A cysteine on the first helix of cytidine deaminase lay at the heart of the site addressed by this nanobody, with an arginine and a glutamate beside it and largely nonpolar strands nearby. Structures and outcomes alike were computed rather than measured, each mutation being judged from a predicted interface.

Target sequence: MLCRKAEEALENAYCPYSKYRVGAAVMTGSGKVYTGCNIENSSYGASNCGERTAVFNAVSSGERNLTAIAVFTDIGNPPPFPCGICRQVLSEFCGGDTPVIVFDGEKSVYNLTLEELLPYSFELKSES

Starting nanobody: QVQLVESGGGLVQPGGSLRLSCAASGFTLEDNLMTWVRQAPGKGPEWIADIVLERSTNRDDSTKGRFTISRDNAKNTLYLQMTSLKPEDTALYYCTALVFGLPEYPGPRTYRGPGTQVTVSS

Modelled complex:
Amino acid sequence: MLCRKAEEALENAYCPYSKYRVGAAVMTGSGKVYTGCNIENSSYGASNCGERTAVFNAVSSGERNLTAIAVFTDIGNPPPFPCGICRQVLSEFCGGDTPVIVFDGEKSVYNLTLEELLPYSFELKSES
Amino acid sequence: QVQLVESGGGLVQPGGSLRLSCAASGFTLEDNLMTWVRQAPGKGPEWIADIVLERSTNRDDSTKGRFTISRDNAKNTLYLQMTSLKPEDTALYYCTALVFGLPEYPGPRTYRGPGTQVTVSS
Repeated sequence: MLCRKAEEALENAYCPYSKYRVGAAVMTGSGKVYTGCNIENSSYGASNCGERTAVFNAVSSGERNLTAIAVFTDIGNPPPFPCGICRQVLSEFCGGDTPVIVFDGEKSVYNLTLEELLPYSFELKSES
Repeated sequence: QVQLVESGGGLVQPGGSLRLSCAASGFTLEDNLMTWVRQAPGKGPEWIADIVLERSTNRDDSTKGRFTISRDNAKNTLYLQMTSLKPEDTALYYCTALVFGLPEYPGPRTYRGPGTQVTVSS
């Protein structure tokens, strides 16, 4: 369901510069799931991460409340933890207790909340 | 209704092995996030391992390499295979489920079972 849709979304990634494919899925309060993948640009600042793409699809479809997030890469290092900008975008539409599932091609799963990402992003990166 | 029921706990000597089971009803395990958690007396919960789809992670360094999470989709049952048990592994073990959607509840909900006691003592 949510996590399987994040895996499937990865197939559409446009990442010729980094070669780091990310698929993402967000669930909304209506129970619908919206997907996204990373869409890179040769001008680095114009690139868009997979989880932001998923949120923008949900919001442009009329949704405002996110209830769960999944982010996947088929490469094992680094895990696709949402960056600070993406976490800020997520926090606009959901609370700190929102589940965030991060999983990768080395068969790792990180079962987190949005709040755990915000204050501990450097610690999680250091600990993995 | 969602229900999780653990079994397989008991008294075991150091170095021994146990396999814990968590039988689930009311939802399908395969597409939801399942977790084993333990709690020793006077301590907070320790998250041992998670599984979703074909991916699993041991979150607890002290059990890494000794404990393995798995599931049997046909039996709708989660397992924790424990080996090389130590007295420090004595705790109440329970499973949790993050269920992303049910017909009556379109958003995610967390469920947990009552747990099964594991006591490792010489």

Numbering is sequential along each chain and follows no antibody scheme. At the start, the nanobody's CDR1 residues Glu30 and Asp31 formed salt bridges with target Arg4. CDR2 lay against target Cys3 and along the strand from Lys107 to Asn111. In CDR3, Phe100 sat among target Leu2, Cys3, Met27 and Ala68.

## Round 1: positions 33, 57 and 59

With tryptophan in place of Leu33, aspartate in place of Thr57 and lysine in place of Arg59, the nanobody was predicted to bind far less readily. Leu33 had rested against target Ile101 and Asn111, while Thr57 and Arg59 hydrogen-bonded to the backbone of target Val109 and Asn111. The variant could not be placed reliably, so disruption along this strand was only a possible cause.

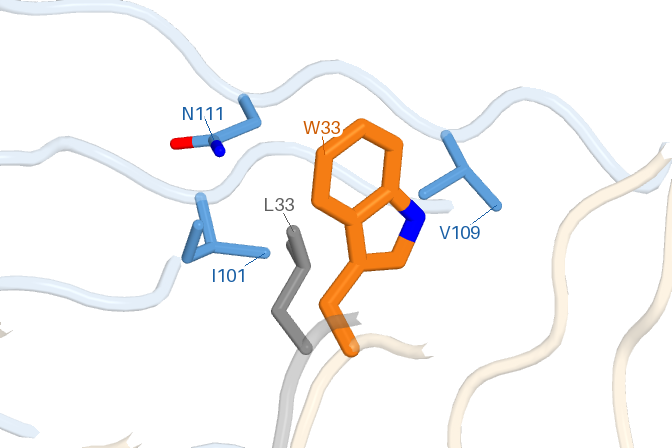
Tryptophan (orange) in place of Leu33 (gray), with target Ile101, Val109 and Asn111 in blue. Throughout, dashed lines are the polar contacts of just the one model drawn; the description keeps to bonds found in a majority of the models.

## Round 2: position 33

Calculations indicated that phenylalanine in place of Leu33 was roughly neutral toward complex formation. The ring kept leucine's contacts and also reached target Val109 and Tyr110, with no evident benefit. The starting design stayed.

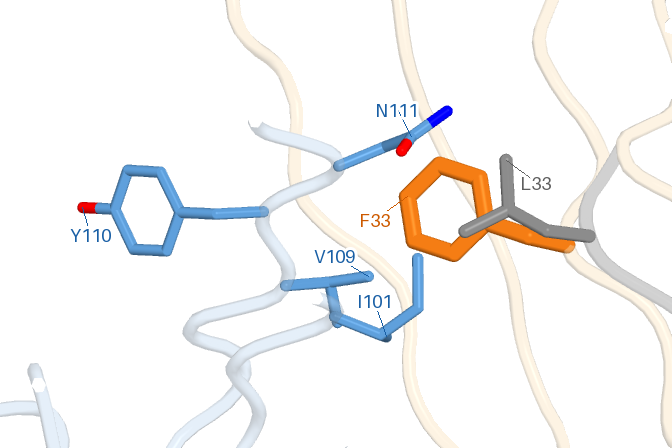
Phenylalanine in place of Leu33, with target Ile101, Val109, Tyr110 and Asn111.

## Round 3: positions 31, 50 and 54

Phenylalanine in place of Asp31, leucine in place of Asp50 and arginine in place of Glu54 read as a large loss in predicted affinity. Asp31 had paired with target Arg4, Asp50 had lain against target Val109, and Glu54 had grazed target Lys107. No dependable complex emerged, but removing three acids near a site bearing basic residues may have spoiled the charge match.

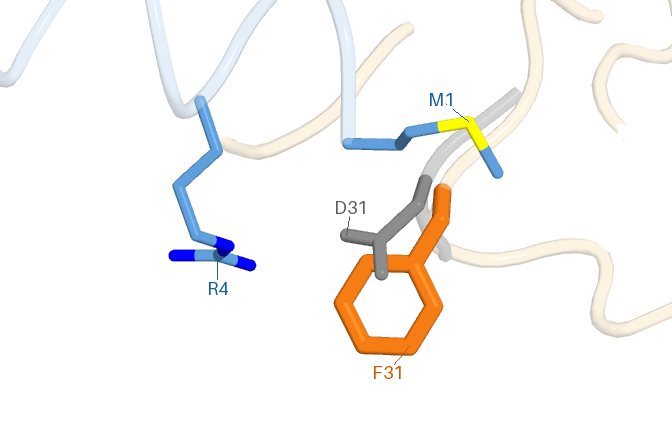
Phenylalanine in place of Asp31, laid onto the earlier pose, with target Met1 and Arg4.

## Round 4: positions 53, 56 and 107

Given tyrosine in place of Leu53, lysine in place of Ser56 and alanine in place of Gly107, the nanobody was expected to bind much less readily. Leu53 had fitted against target Cys3, Arg4 and Glu7, Ser56 had shared a backbone hydrogen bond with target Lys107, and Gly107 had skimmed target Met27. Crowding at the helix or repulsion between lysines was conceivable, though the pose was too uncertain to tell.

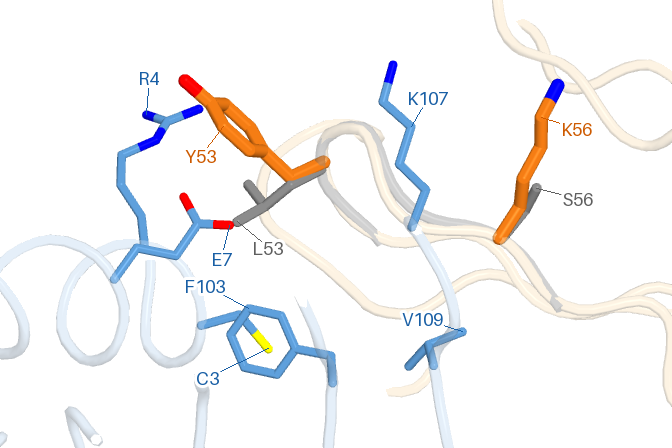
Tyrosine in place of Leu53 and lysine in place of Ser56, with target Cys3, Arg4, Glu7 and Lys107.

## Round 5: positions 55, 56 and 106

In the calculations, glutamine in place of Arg55, tyrosine in place of Ser56 and serine in place of Pro106 favored complex formation. Gln55 gave up arginine's salt bridge to target Glu7 and its contacts with target Phe72 and Phe103. Tyr56 took over, hydrogen-bonding to that glutamate and meeting both rings, and Thr57 gained backbone pairing with the target strand. Ser106 made only glancing contacts. Tyrosine plausibly suited this mixed polar and aromatic patch, although no mutation was isolated. All three were carried forward.

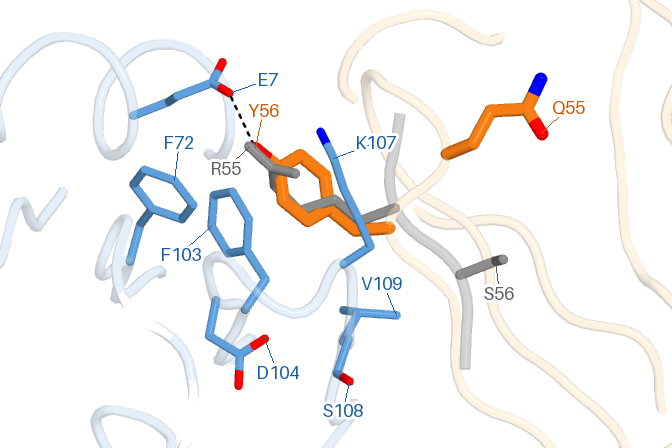
Tyrosine in place of Ser56 and glutamine in place of Arg55, with target Glu7, Phe72, Phe103 and Lys107.

## Round 6: positions 50, 54 and 107

The forecast for threonine in place of Asp50 and histidines in place of Glu54 and Gly107 was a loss in affinity. Thr50 and His107 settled against target Val109 and Thr67, respectively. However, position 54 lost a salt bridge to target Arg4, and Thr57 lost its backbone bond to target Val109. These losses may have outweighed both the new packing and the removal of a like charge near target Glu7.

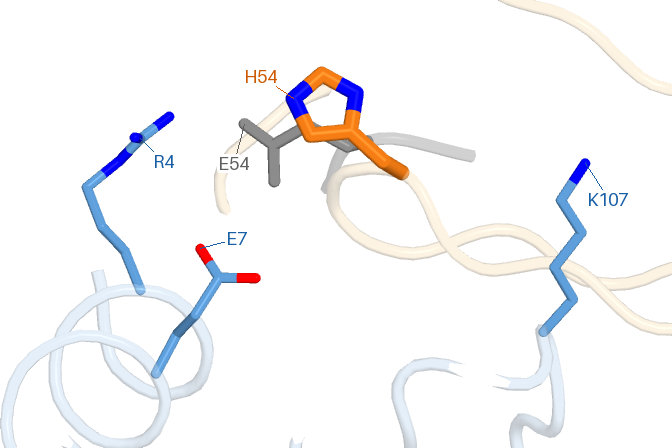
Histidine in place of Glu54, with target Arg4, Glu7 and Lys107.

## Round 7: position 55

With tyrosine in place of Gln55, the nanobody was predicted to bind more readily. Glutamine had only brushed target Lys107, whereas tyrosine hydrogen-bonded to target Glu7 and lay against Phe72, Phe103, Asp104, Lys107 and Val109. The neighboring Tyr56 ceded its bond to the glutamate and paired with the backbone of target Lys107. The gain belonged to this single mutation, probably because one side chain supplied both a ring and a hydroxyl. This became the best design so far.

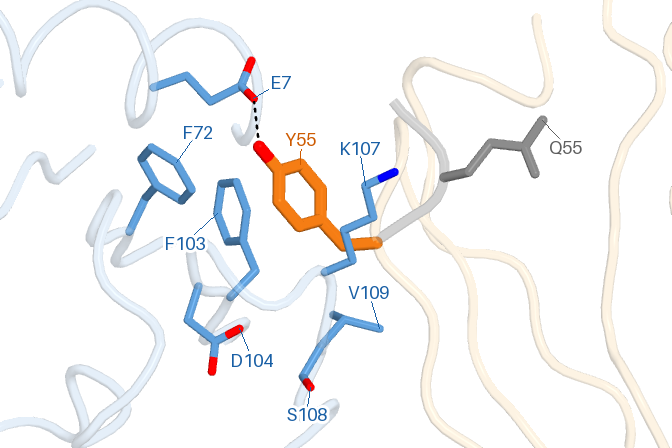
Tyrosine in place of Gln55, with target Glu7, Phe72, Phe103 and Lys107.

## Round 8: positions 52, 55 and 100

Calculations indicated that isoleucine in place of Val52 and valines in place of Tyr55 and Phe100 strongly disfavored complex formation. Val52 had touched target Cys3 and Val109, and the two rings had covered separate nonpolar patches. No trustworthy pose remained. Valine was presumably too short to replace either ring, but the blame could not be divided.

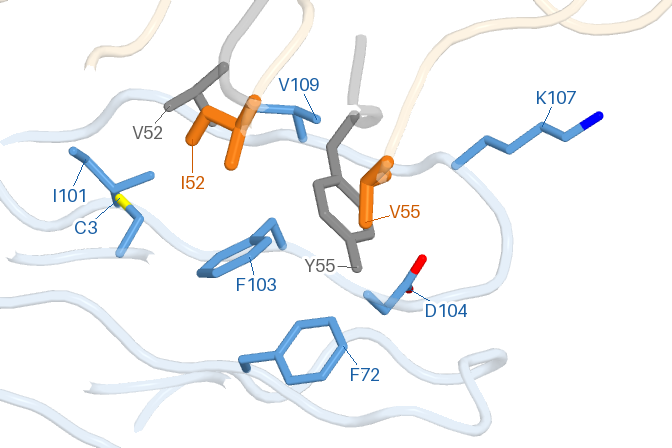
Valine in place of Tyr55 and isoleucine in place of Val52, with target Cys3, Phe72, Phe103 and Val109.

## Round 9: positions 55, 57 and 59

Tryptophans in place of Tyr55 and Thr57, with leucine in place of Arg59, pointed to a steep fall in computed affinity. The old side chains had hydrogen-bonded to target Glu7 and the backbone of target Val109 and Asn111. Bulky, less polar replacements may have forfeited those bonds, though the variant's placement was unresolved.

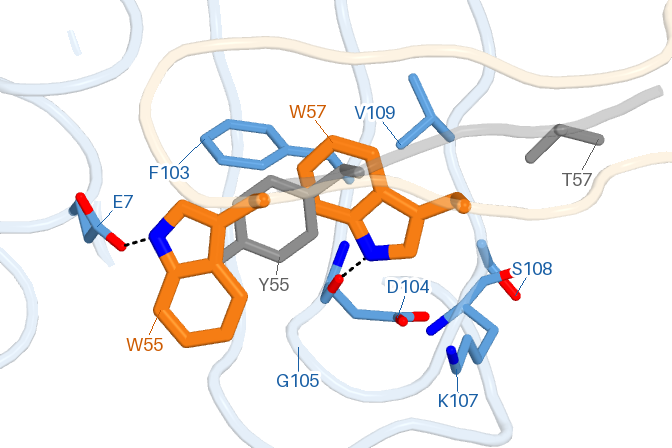
Tryptophans in place of Tyr55 and Thr57, with target Glu7, Phe103, Lys107 and Val109.

## Round 10: positions 54, 56 and 106

Carrying aspartate in place of Glu54, serine in place of Tyr56 and tyrosine in place of Ser106, the nanobody was expected to bind about as before. Asp54 no longer sat close to target Glu7, and Tyr106 traded a hydrogen bond to target Gly29 for simple contact. Ser56 preserved the backbone bond to target Lys107, suggesting that a ring at 56 was dispensable once Tyr55 was present. These mutations were not kept.

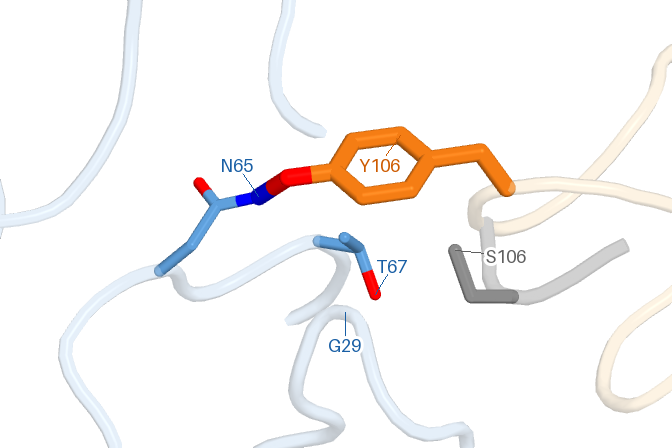
Tyrosine in place of Ser106, the old binder laid onto the new pose, with target Gly29, Asn65 and Thr67.

## Round 11: positions 31, 51 and 53

As modelled, serine in place of Asp31, aspartate in place of Ile51 and arginine in place of Leu53 heavily disfavored complex formation. Asp31 and Ile51 had scarcely met the target, but Leu53 had leaned on its Cys3 and Arg4. Without a credible pose, the reasons were conjecture: Arg53 might repel target Arg4, and a charge at the usually buried position 51 might unsettle the nanobody.

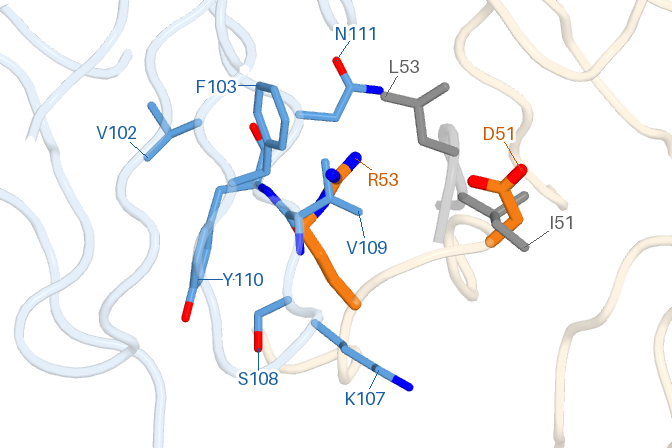
Arginine in place of Leu53 and aspartate in place of Ile51, laid onto the earlier pose, with target Phe103, Lys107 and Val109.

## Round 12: position 33

Tyrosine in place of Leu33 made no real difference to predicted affinity. It kept contact with target Ile101 and Asn111 and added Val109, while the nanobody's Asp50 lost a hydrogen bond to target Asn111. As with phenylalanine, a ring seemed tolerated but unrewarded, and leucine stayed.

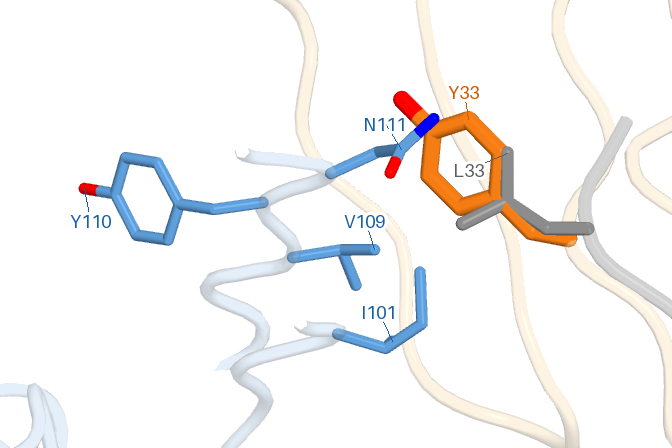
Tyrosine in place of Leu33, with target Ile101, Val109, Tyr110 and Asn111.

## Round 13: positions 29, 56 and 106

With isoleucine in place of Leu29, histidine in place of Tyr56 and proline in place of Ser106, the nanobody was predicted to bind more readily. Position 29 still made no lasting target contact, His56 kept the backbone bond to target Lys107, and Pro106 gave up the hydrogen bond to target Gly29. Asp31 regained its salt bridge to target Arg4, but had also done so in the neutral round 10, so the contacts did not explain the gain. All three mutations were adopted.

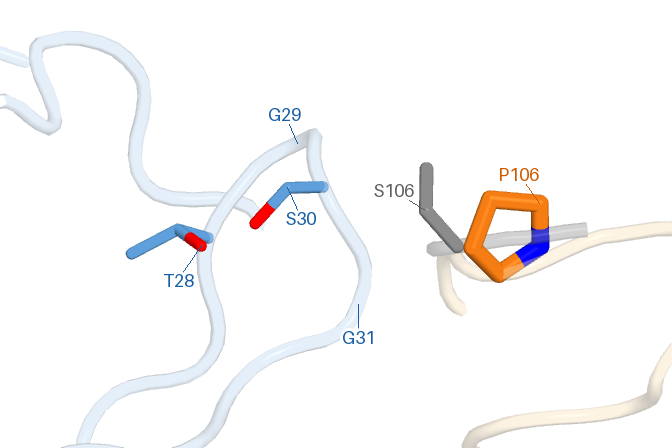
Proline in place of Ser106, with target Thr28, Gly29, Ser30 and Gly31.

## Round 14: positions 98, 106 and 108

Calculations indicated that valine in place of Leu98, phenylalanine in place of Pro106 and tyrosine in place of Pro108 greatly disfavored complex formation. Leu98 had met target Pro99, Pro108 had met target Thr67, and Pro106 had skirted the loop around target Gly29. The variant found no convincing orientation, perhaps because losing two prolines reshaped CDR3.

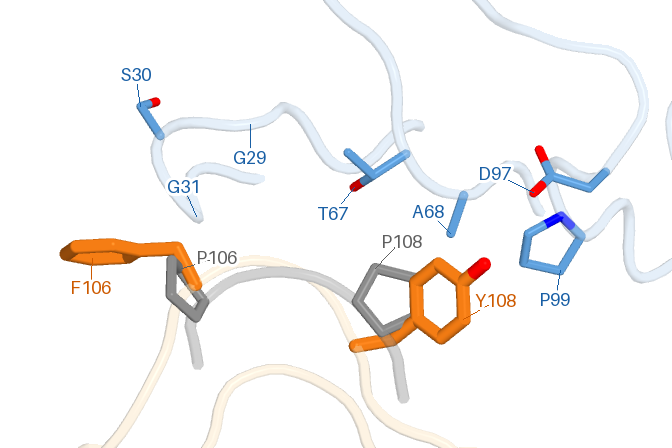
Tyrosine in place of Pro108 and phenylalanine in place of Pro106, with target Gly29, Thr67, Ala68 and Pro99.

## Round 15: positions 33, 100 and 106

The forecast for phenylalanine in place of Leu33, tyrosine in place of Phe100 and aspartate in place of Pro106 was a large loss in affinity. Tyr100 stayed among target Leu2, Met27 and Ala68, and Asp106 hardly reached the target. Elsewhere, Glu54 lost a salt bridge and His56 a backbone bond, both to target Lys107. Since Phe33 alone had earlier been neutral, suspicion fell on the hydroxyl in a nonpolar patch or on the replaced proline.

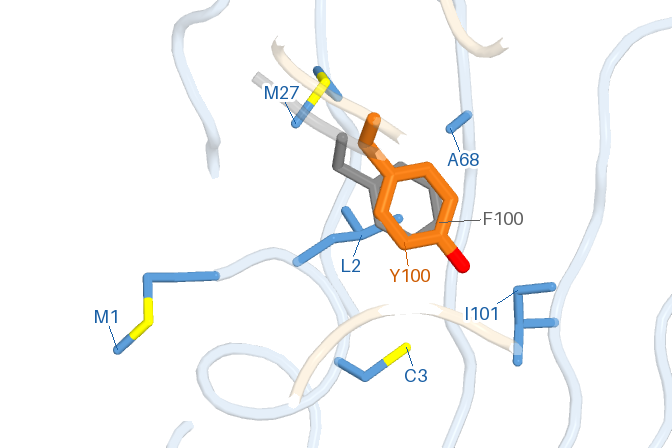
Tyrosine in place of Phe100, with target Leu2, Met27, Ala68 and Ile101.

## What the target favored

The best design overall came from round 13. It carried isoleucine in place of Leu29, tyrosine in place of Arg55 and histidine in place of Ser56. It was predicted to bind far better than the start, with moderate confidence in its interface.

Final nanobody: QVQLVESGGGLVQPGGSLRLSCAASGFTIEDNLMTWVRQAPGKGPEWIADIVLEYHTNRDDSTKGRFTISRDNAKNTLYLQMTSLKPEDTALYYCTALVFGLPEYPGPRTYRGPGTQVTVSS

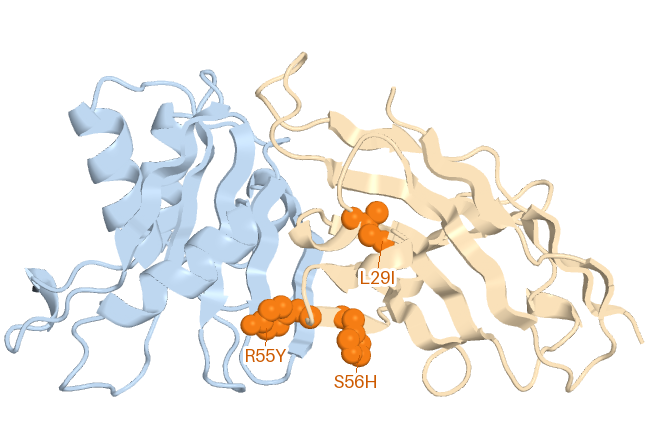
The final complex, with the target pale blue, the nanobody pale orange and the side chains that differ from the start as orange spheres.

The predictions most clearly favored tyrosine at nanobody position 55, its ring against target Phe72 and Phe103 and its hydroxyl toward target Glu7. Positions 56 and 57 supplied hydrogen bonds to the target strand's backbone, with several side chains acceptable at 56. Leucine sufficed at 33, where phenylalanine and tyrosine added nothing.

The favored design also kept acids at 30 and 31 facing target Arg4, compact nonpolar residues at 52 and 53 over target Cys3, phenylalanine at 100, and prolines at 106 and 108. The predictions disfavored variants that put positive charge at 53, 54 or 56, shrank the rings at 55 and 100, or replaced Thr57 and Arg59. Because those mutations came in groups, each individual caution remained an inference.